# A two-helix minibinder against a Polaromonas TlpA family protein

The binder covered a surface of exposed hydrophobic side chains, loop backbone and scattered positive charges on a TlpA family protein disulfide reductase from Polaromonas sp. All structures and binding outcomes here were predicted by computation, and none was measured.

Target sequence: MKPDETKRNALILATAFAALGTGIAAYWWQVKKWRIFQFLKSPENDLQPNLWEQVFETPTGTKFELASLRAKPLLINFWATWCPPCVEELPLLDRFFVENQSNGIQILGLAVDKAEAVNSFLRKTPLSFPIAITGASGITLSKSWGNLSAGLPFSILLDANGHIMQRKMGKLNSSDLTTWLAALTSQKLTS

Starting binder, 63 residues: SEEIKELIKFQRQRLEMHKEQVKNMREHGMSEEDIEEVRRNFLEFKKETSSLILQLKLEEAAQ

This is the structural model for those sequences.
């Protein structure tokens, strides 16, 4: 081979190795992103065993069966009166409930708190959606529903079939709720 | 990598929130048994995220 042809062939081989190396690197980068994503995003498996068998107490001591909220979209919010960011998000949730109740969207607030504290709070700050009491065991329940960091506030969105569509560790904002409505609309089109 | 930095930041933010929550639970009069339940659940999260961070760093160093 003449010197020029040898350099061209070497460049071709080097380019081919670089392209292969770039492809291998992109693959491992994508695998890494997927593993982080899967860890942070609880499985979208969505059917929770025994979900509808859950029974809570209301702040006044009566029974509240989660099954009474079946067959419609449901936002479950874990909160407490001792949790400042939980309390800060309640007005937004209340407005969202009132604005979307005619669309069949339901909200349940699960208080990781004592009934007395919740009653006192609700007398001063009434909410339009139902509230039930879990006590501290509500943290463990929330973790089984994807609250990885076991903190408050924590919210999930269920579709009408009981699949978990969305989860948020931390305070909800208006953008979150807009996204959650869009997810419900998209799910209906594919069901 | 940027993804590992975000995971570390996420863990730190959750740790600070956890500390504040335990403080608020005590001031609110929640029992030590109740607080321990919250701590056990957070410790599990901390162990899992620390393990993943370490694993990802070791994999990057090996590339």
């Amino acid at each position: 081979m003449k010197p020029d042809e040898t350099k061209r062939n070497a460049l071709i081989l080097a380019t081919a190795f670089a392209a292969l190396g770039t492809g291998i690197a992109a693959y491992w980068w994508q695998v890494k992103k997927w593993r982080i994503f899967q860890f942070l995003k609880s499985p979208e498996n969505d059917l929770q065993p025994n979900l509808w068998e859950q029974v809570f107490e209301t702040p006044t001591g009566t029974k509240f069966e989660l099954a009474s909220l079946r067959a419609k979209p449901l936002l479950i919010n874990f909160w407490a009166t001792w949790c400042p960011p939980c309390v800060e998000e309640l007005p937004l949730l209340d407005r969202f409930f009132v604005e979307n109740q005619s669309n069949g969207i339901q909200i349940l607030g699960l208080a990781v708190d004592k009934a007395e504290a919740v009653n006192s709070f609700l007398r001063k700050t009434p909410l339009s959606f139902p509230i039930a009491i879990t006590g501290a065991s509500g943290i463990t329940l929330s973790k089984s529903w994807g609250n990885l960091s076991a903190g408050l506030p924590f919210s999930i969105l269920l579709d009408a079939n009981g699949h978990i569509m969305q989860r948020k560790m931390g305070k909800l904002n208006s953008s979150d709720l807009t996204t959650w409505l869009a997810a419900l609309t998209s799910q209906k089109l594919t069901s | 990598s940027e993804e590992i930095k975000e995971l570390i930041k996420f863990q730190r933010q959750r740790l600070e929130m956890h500390k504040e929550q335990v403080k608020n639970m005590r001031e609110h009069g929640m029992s030590e048994e109740d607080i321990e339940e919250v701590r056990r659940n957070f410790l599990e999260f901390k162990k899992e995220t620390s393990s993943l961070i370490l694993q990802l760093k070791l994999e990057e160093a090996a590339q």

Binder helix 1 ran from the target's L40 past M169 to W82. After a short loop, helix 2 returned across the target's I139, K143, L148 and F39 to R35 and K32. Each trial mutated the best design so far, called the parent sequence.

## 1. N24->G + M30->Q

Our model estimated that N24->G + M30->Q sharply diminished binding. In helix 1, N24 had rested against the target's W82, which glycine hardly reached, while Q30 in the loop gained contact with that ring. Binder N41 also lost its hydrogen bonds to the target's T140 and K143. Glycine may have destabilized the helix, but neither mutation was tested alone.

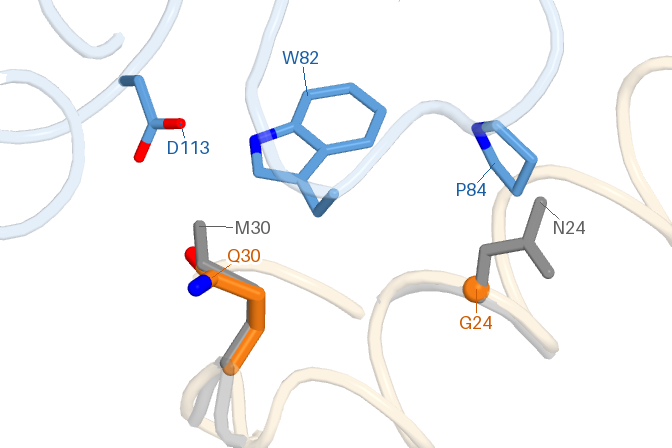
N24->G + M30->Q near target W82, P84 and D113, with old side chains gray, new ones orange and target residues blue. Only one of the repeated predictions is pictured each time, with dashes for its possible hydrogen bonds; the discussion ignores those that don't recur across predictions.

## 2. V38->N + F42->L

For V38->N + F42->L, the predicted binding call was much weaker than the parent sequence. In helix 2, V38 had packed against the target's I139, whereas asparagine hydrogen-bonded to the backbone of target A150. That bond may have been poor compensation for a hydrophobic contact. Position 42 only grazed the target with either side chain, so its share was unclear.

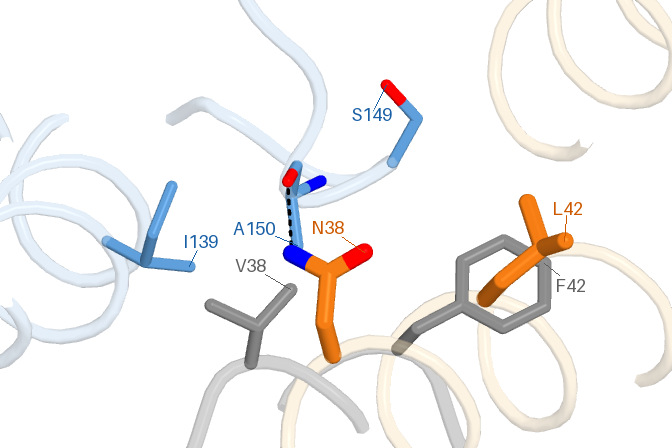
V38->N + F42->L beside target I139, S149 and A150.

## 3. M30->V

The computed verdict on M30->V was improved binding. Methionine had only brushed the target's W82, V112 and K114, but valine settled against W82. Binder D34 gained a salt bridge to target K114, and binder N24 reached target P84. A compact hydrophobic residue may have seated the loop better. V30 was carried forward in the new parent sequence.

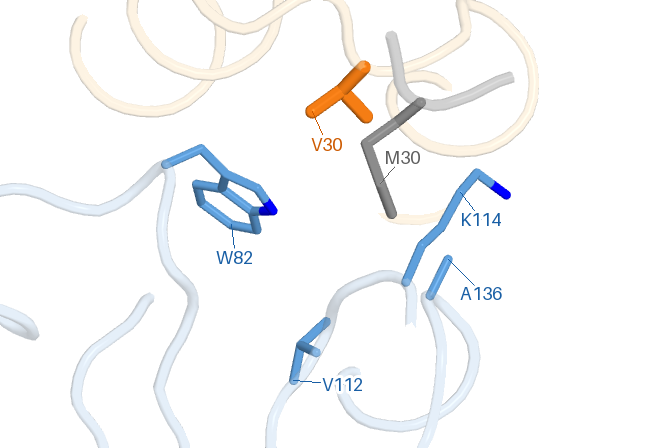
M30->V with target W82, V112, K114 and A136.

## 4. F42->L + E48->K

The predicted binding outlook for F42->L + E48->K was strongly negative. In helix 2, L42 made no stable target contact, and K48 largely gave up the glutamate's packing against target F39. Lysine also added positive charge facing a lysine- and arginine-bearing surface. Both trials containing L42 fared badly, though neither isolated it.

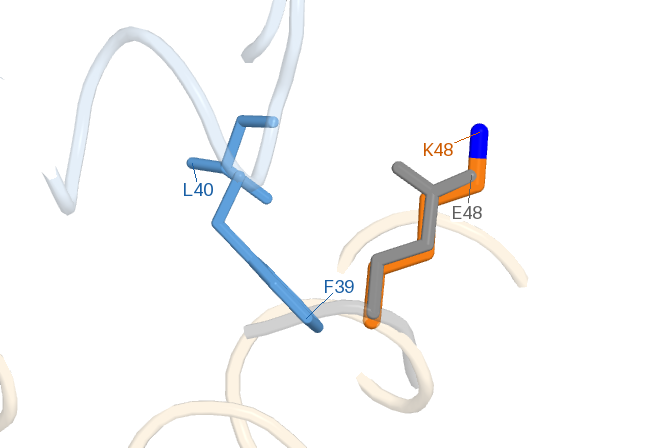
E48->K near target F39 and L40.

## 5. F45->Y

Relative to the parent sequence, F45->Y seemed in the prediction to strongly disfavor complex formation. Both rings packed from helix 2 against the target's L148 and S149, so the contacts did not explain the drop. The added hydroxyl may have been costly to bury without a partner.

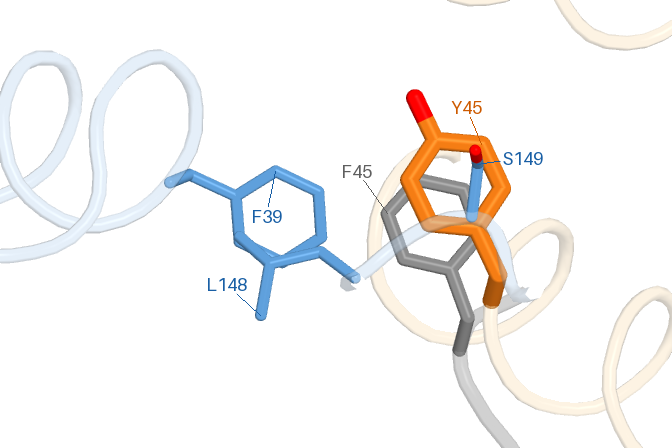
F45->Y with target F39, L148 and S149.

## 6. L56->A

Our model estimated that L56->A left binding about the same. Near the end of helix 2, leucine had lain against the target's K32 and I36, while alanine only skimmed I36. Binder E60 also lost its salt bridge to K32. These peripheral contacts apparently mattered little, and the parent sequence was kept.

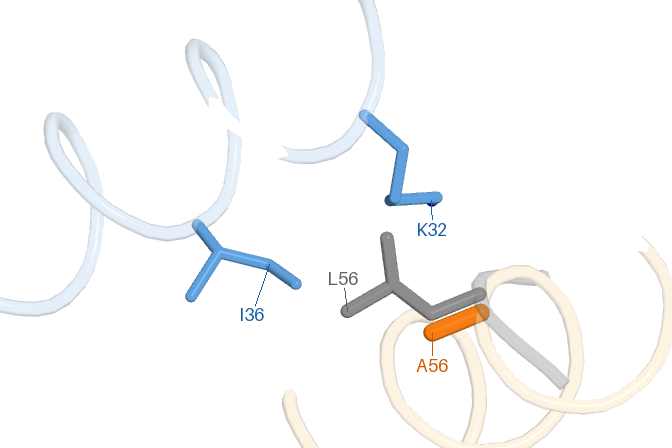
L56->A near target K32 and I36.

## 7. M25->F

The predicted call for M25->F was greatly weakened binding. M25 had packed from helix 1 against the target's W82, and the variant could not be placed reliably on the target. A rigid ring may not have fitted where flexible methionine did.

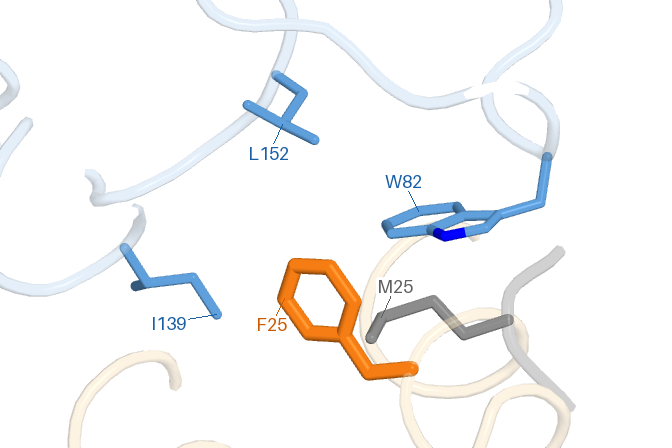
M25->F with target W82, I139 and L152.

## 8. M25->Q + E48->Q

For M25->Q + E48->Q, the computed verdict was worse binding. The glutamines kept their predecessors' contacts, Q25 with target W82 and Q48 with target F39. Elsewhere, the binder lost the salt bridge from D34 to target K114 and the hydrogen bond from N41 to target T140. Added polarity at 25 or lost charge at 48 could have been responsible.

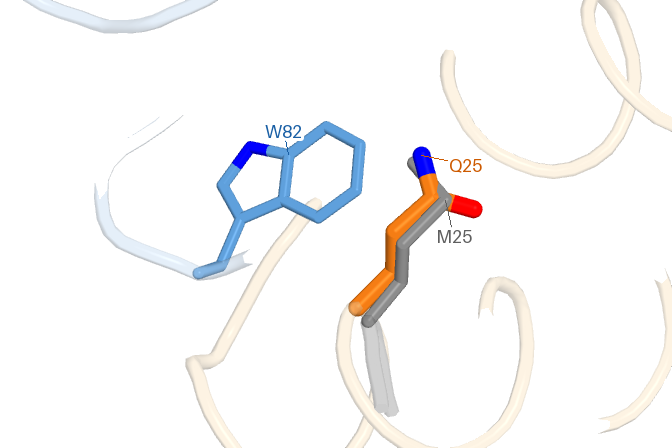
M25->Q beside target W82.

## 9. E3->F + N24->T

E3->F + N24->T had a strongly negative predicted outlook. At opposite ends of helix 1, E3 had hydrogen-bonded to the target's W29 and touched I36, while N24 had met target P84. The variant gave no trustworthy binding pose. Phenylalanine could not supply that hydrogen bond, and threonine suits helices poorly, but the two effects could not be separated.

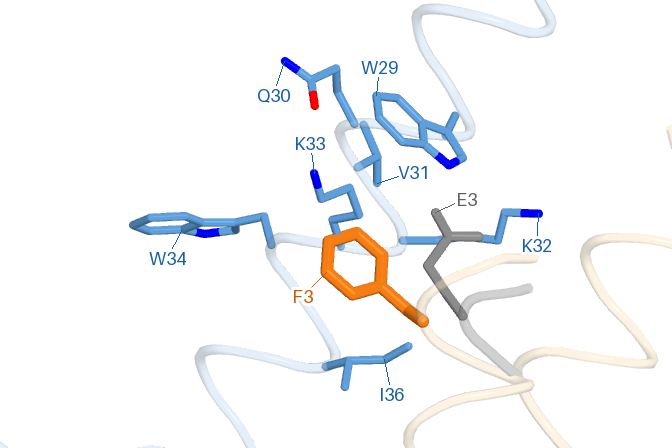
E3->F laid onto the earlier design's pose, near target W29, K33 and I36.

## 10. E48->M

Compared with the parent sequence, E48->M was predicted to make complex formation much less favorable. Methionine packed against the target's L148 instead of F39, and the binder's D34, E37 and N41 lost contacts with target K114, A136 and T140, respectively. Every replacement of E48 so far had removed its charge and fared worse, suggesting that an acid suited this spot.

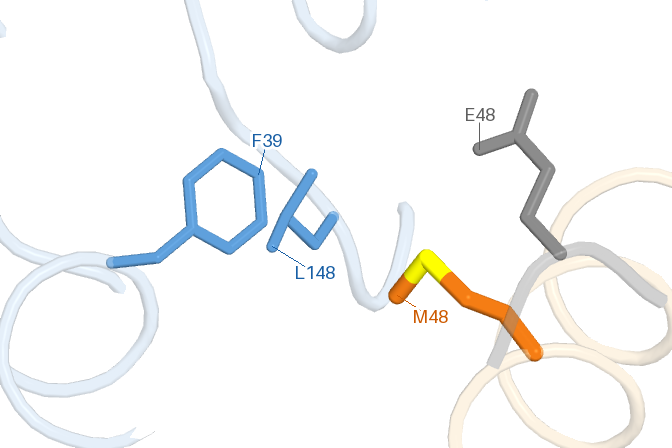
E48->M with target F39 and L148.

## 11. E3->Y + M25->W

Our model estimated that E3->Y + M25->W severely diminished binding. Bulky rings replaced the glutamate that bonded to target W29 and the methionine that lay against target W82. The modelled complex was too uncertain to assign new contacts, and either mutation could have been the cause.

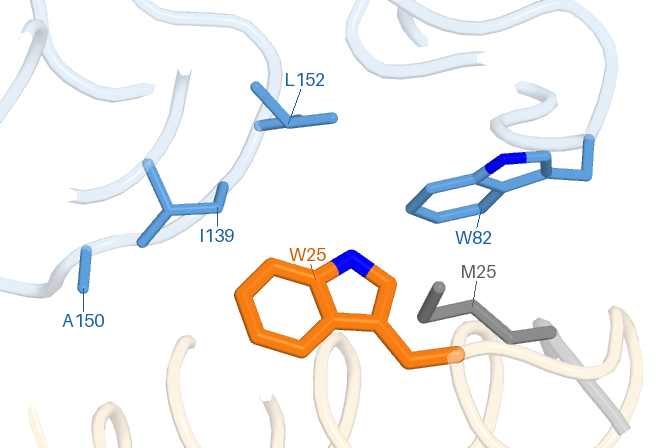
M25->W among target W82, I139, A150 and L152.

## 12. M25->W

For M25->W alone, the predicted call was far weaker binding. Again no dependable pose emerged, so this mutation was enough to account for the previous result. Together with phenylalanine, it suggested too little room for a ring beside the target's W82.

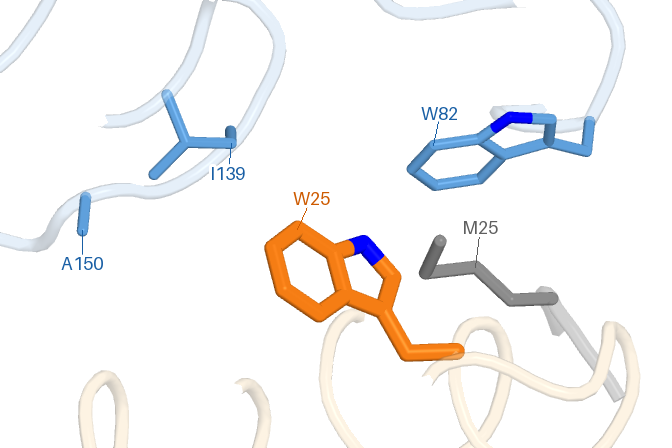
M25->W near target W82, I139 and A150.

## 13. R14->Q + N41->Y

The computed verdict on R14->Q + N41->Y was stronger binding. In helix 1, R14 had packed against the target's S149. Glutamine kept that contact, added a hydrogen bond to S149, and both touched target M169 and bonded to its backbone.

In helix 2, tyrosine kept the asparagine's hydrogen bond to target T140 and its packing on I139 and K143, while extending the packing to T140 and A150. Binder Q21 gained a bond to the A150 backbone, although D34 lost its salt bridge to target K114. Broader packing and better-matched hydrogen bonds plausibly helped, but neither mutation could be credited alone. Both entered the parent sequence.

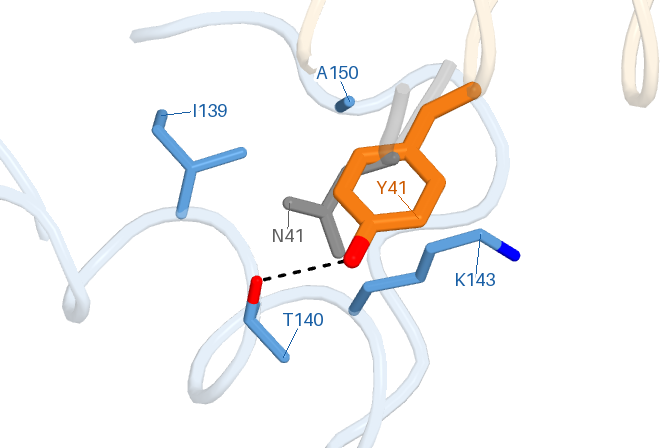
N41->Y with target I139, T140, K143 and A150.

## 14. F45->I

The predicted outlook for F45->I was strongly negative. With isoleucine replacing the ring that lay against target L148 and S149, the binder had no well-defined placement. Since tyrosine had also fared badly, the site appeared to need both the flat shape and the nonpolar edge of phenylalanine.

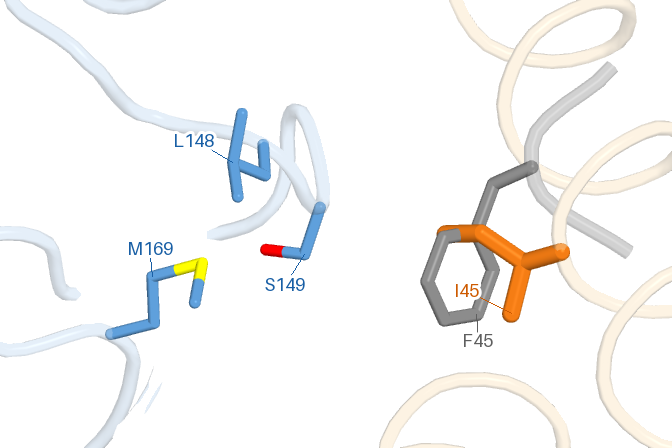
F45->I near target L148, S149 and M169.

## 15. V30->L

Relative to the parent sequence, V30->L seemed to leave predicted complex formation essentially unaffected. Leucine packed against the target's W82 as valine had, though binder N24 lost contact with that ring. The loop apparently accepted either branched hydrophobic residue, and V30 stayed.

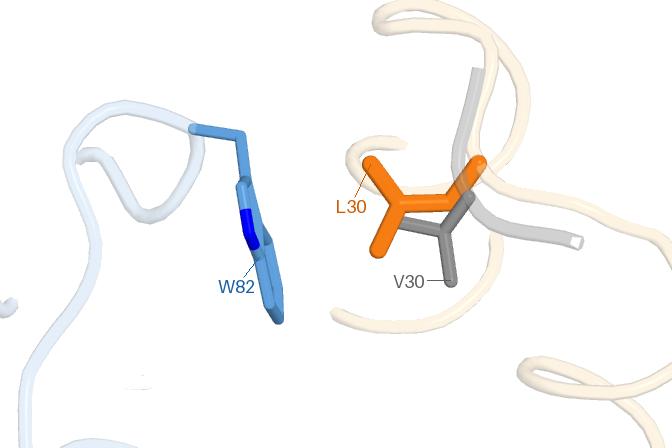
V30->L beside target W82.

## 16. S1->D + E6->L

Our model estimated that S1->D + E6->L made no appreciable difference to binding. Neither residue at the binder's N-terminus held a lasting target contact. In helix 1, E6 had packed against target L40, but leucine scarcely reached it, so the added hydrophobicity found little use. Neither mutation was kept.

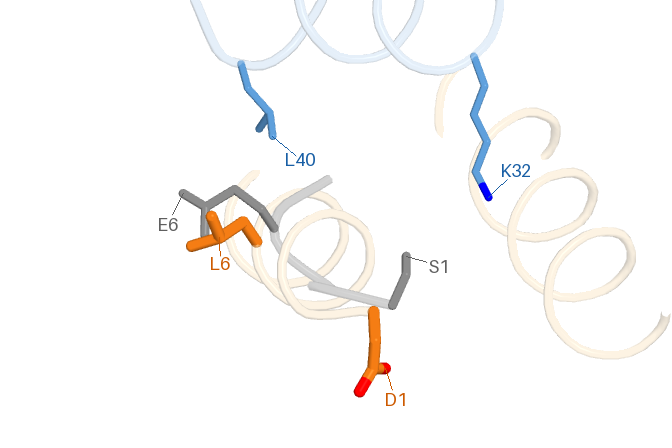
S1->D + E6->L with target K32 and L40.

## The best design

The best design came from trial 13 and carried R14->Q + M30->V + N41->Y. It was predicted to bind far better than the starting binder, with a confidently modelled interface.

Final sequence: SEEIKELIKFQRQQLEMHKEQVKNMREHGVSEEDIEEVRRYFLEFKKETSSLILQLKLEEAAQ

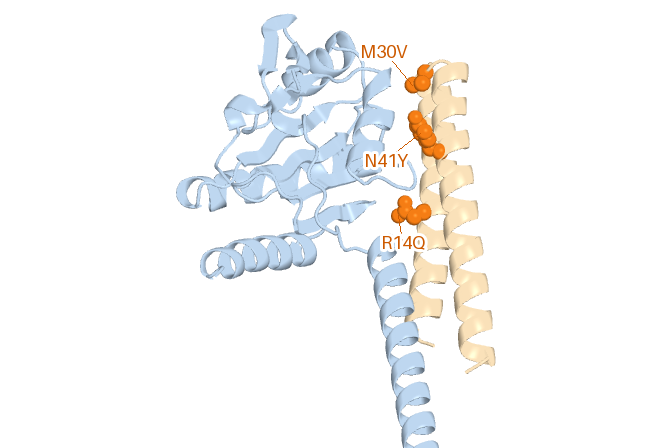
The whole final complex, with the target pale blue, the binder pale orange and the side chains changed from the start as orange spheres.

## What the predictions favored

Around the target's W82, the predictions favored flexible methionine at binder position 25 and valine or leucine at 30. Against the target's L148 and S149, they favored phenylalanine at 45, and beside target F39, glutamate at 48. Glutamine at 14 and tyrosine at 41 were favored as a pair, combining packing with hydrogen bonds to the target's S149, M169 and T140. Hydrophobic V38 against target I139 also looked worth keeping, though it was never changed alone.

The clearest things to avoid were rings at 25, tyrosine or isoleucine at 45, and methionine at 48. Aromatics at 3, glycine or threonine at 24, leucine at 42 and lysine at 48 appeared only in unfavorable pairs, so the case against them was less certain. Binder positions 1, 6 and 56 tolerated the changes tried, without predicted gain.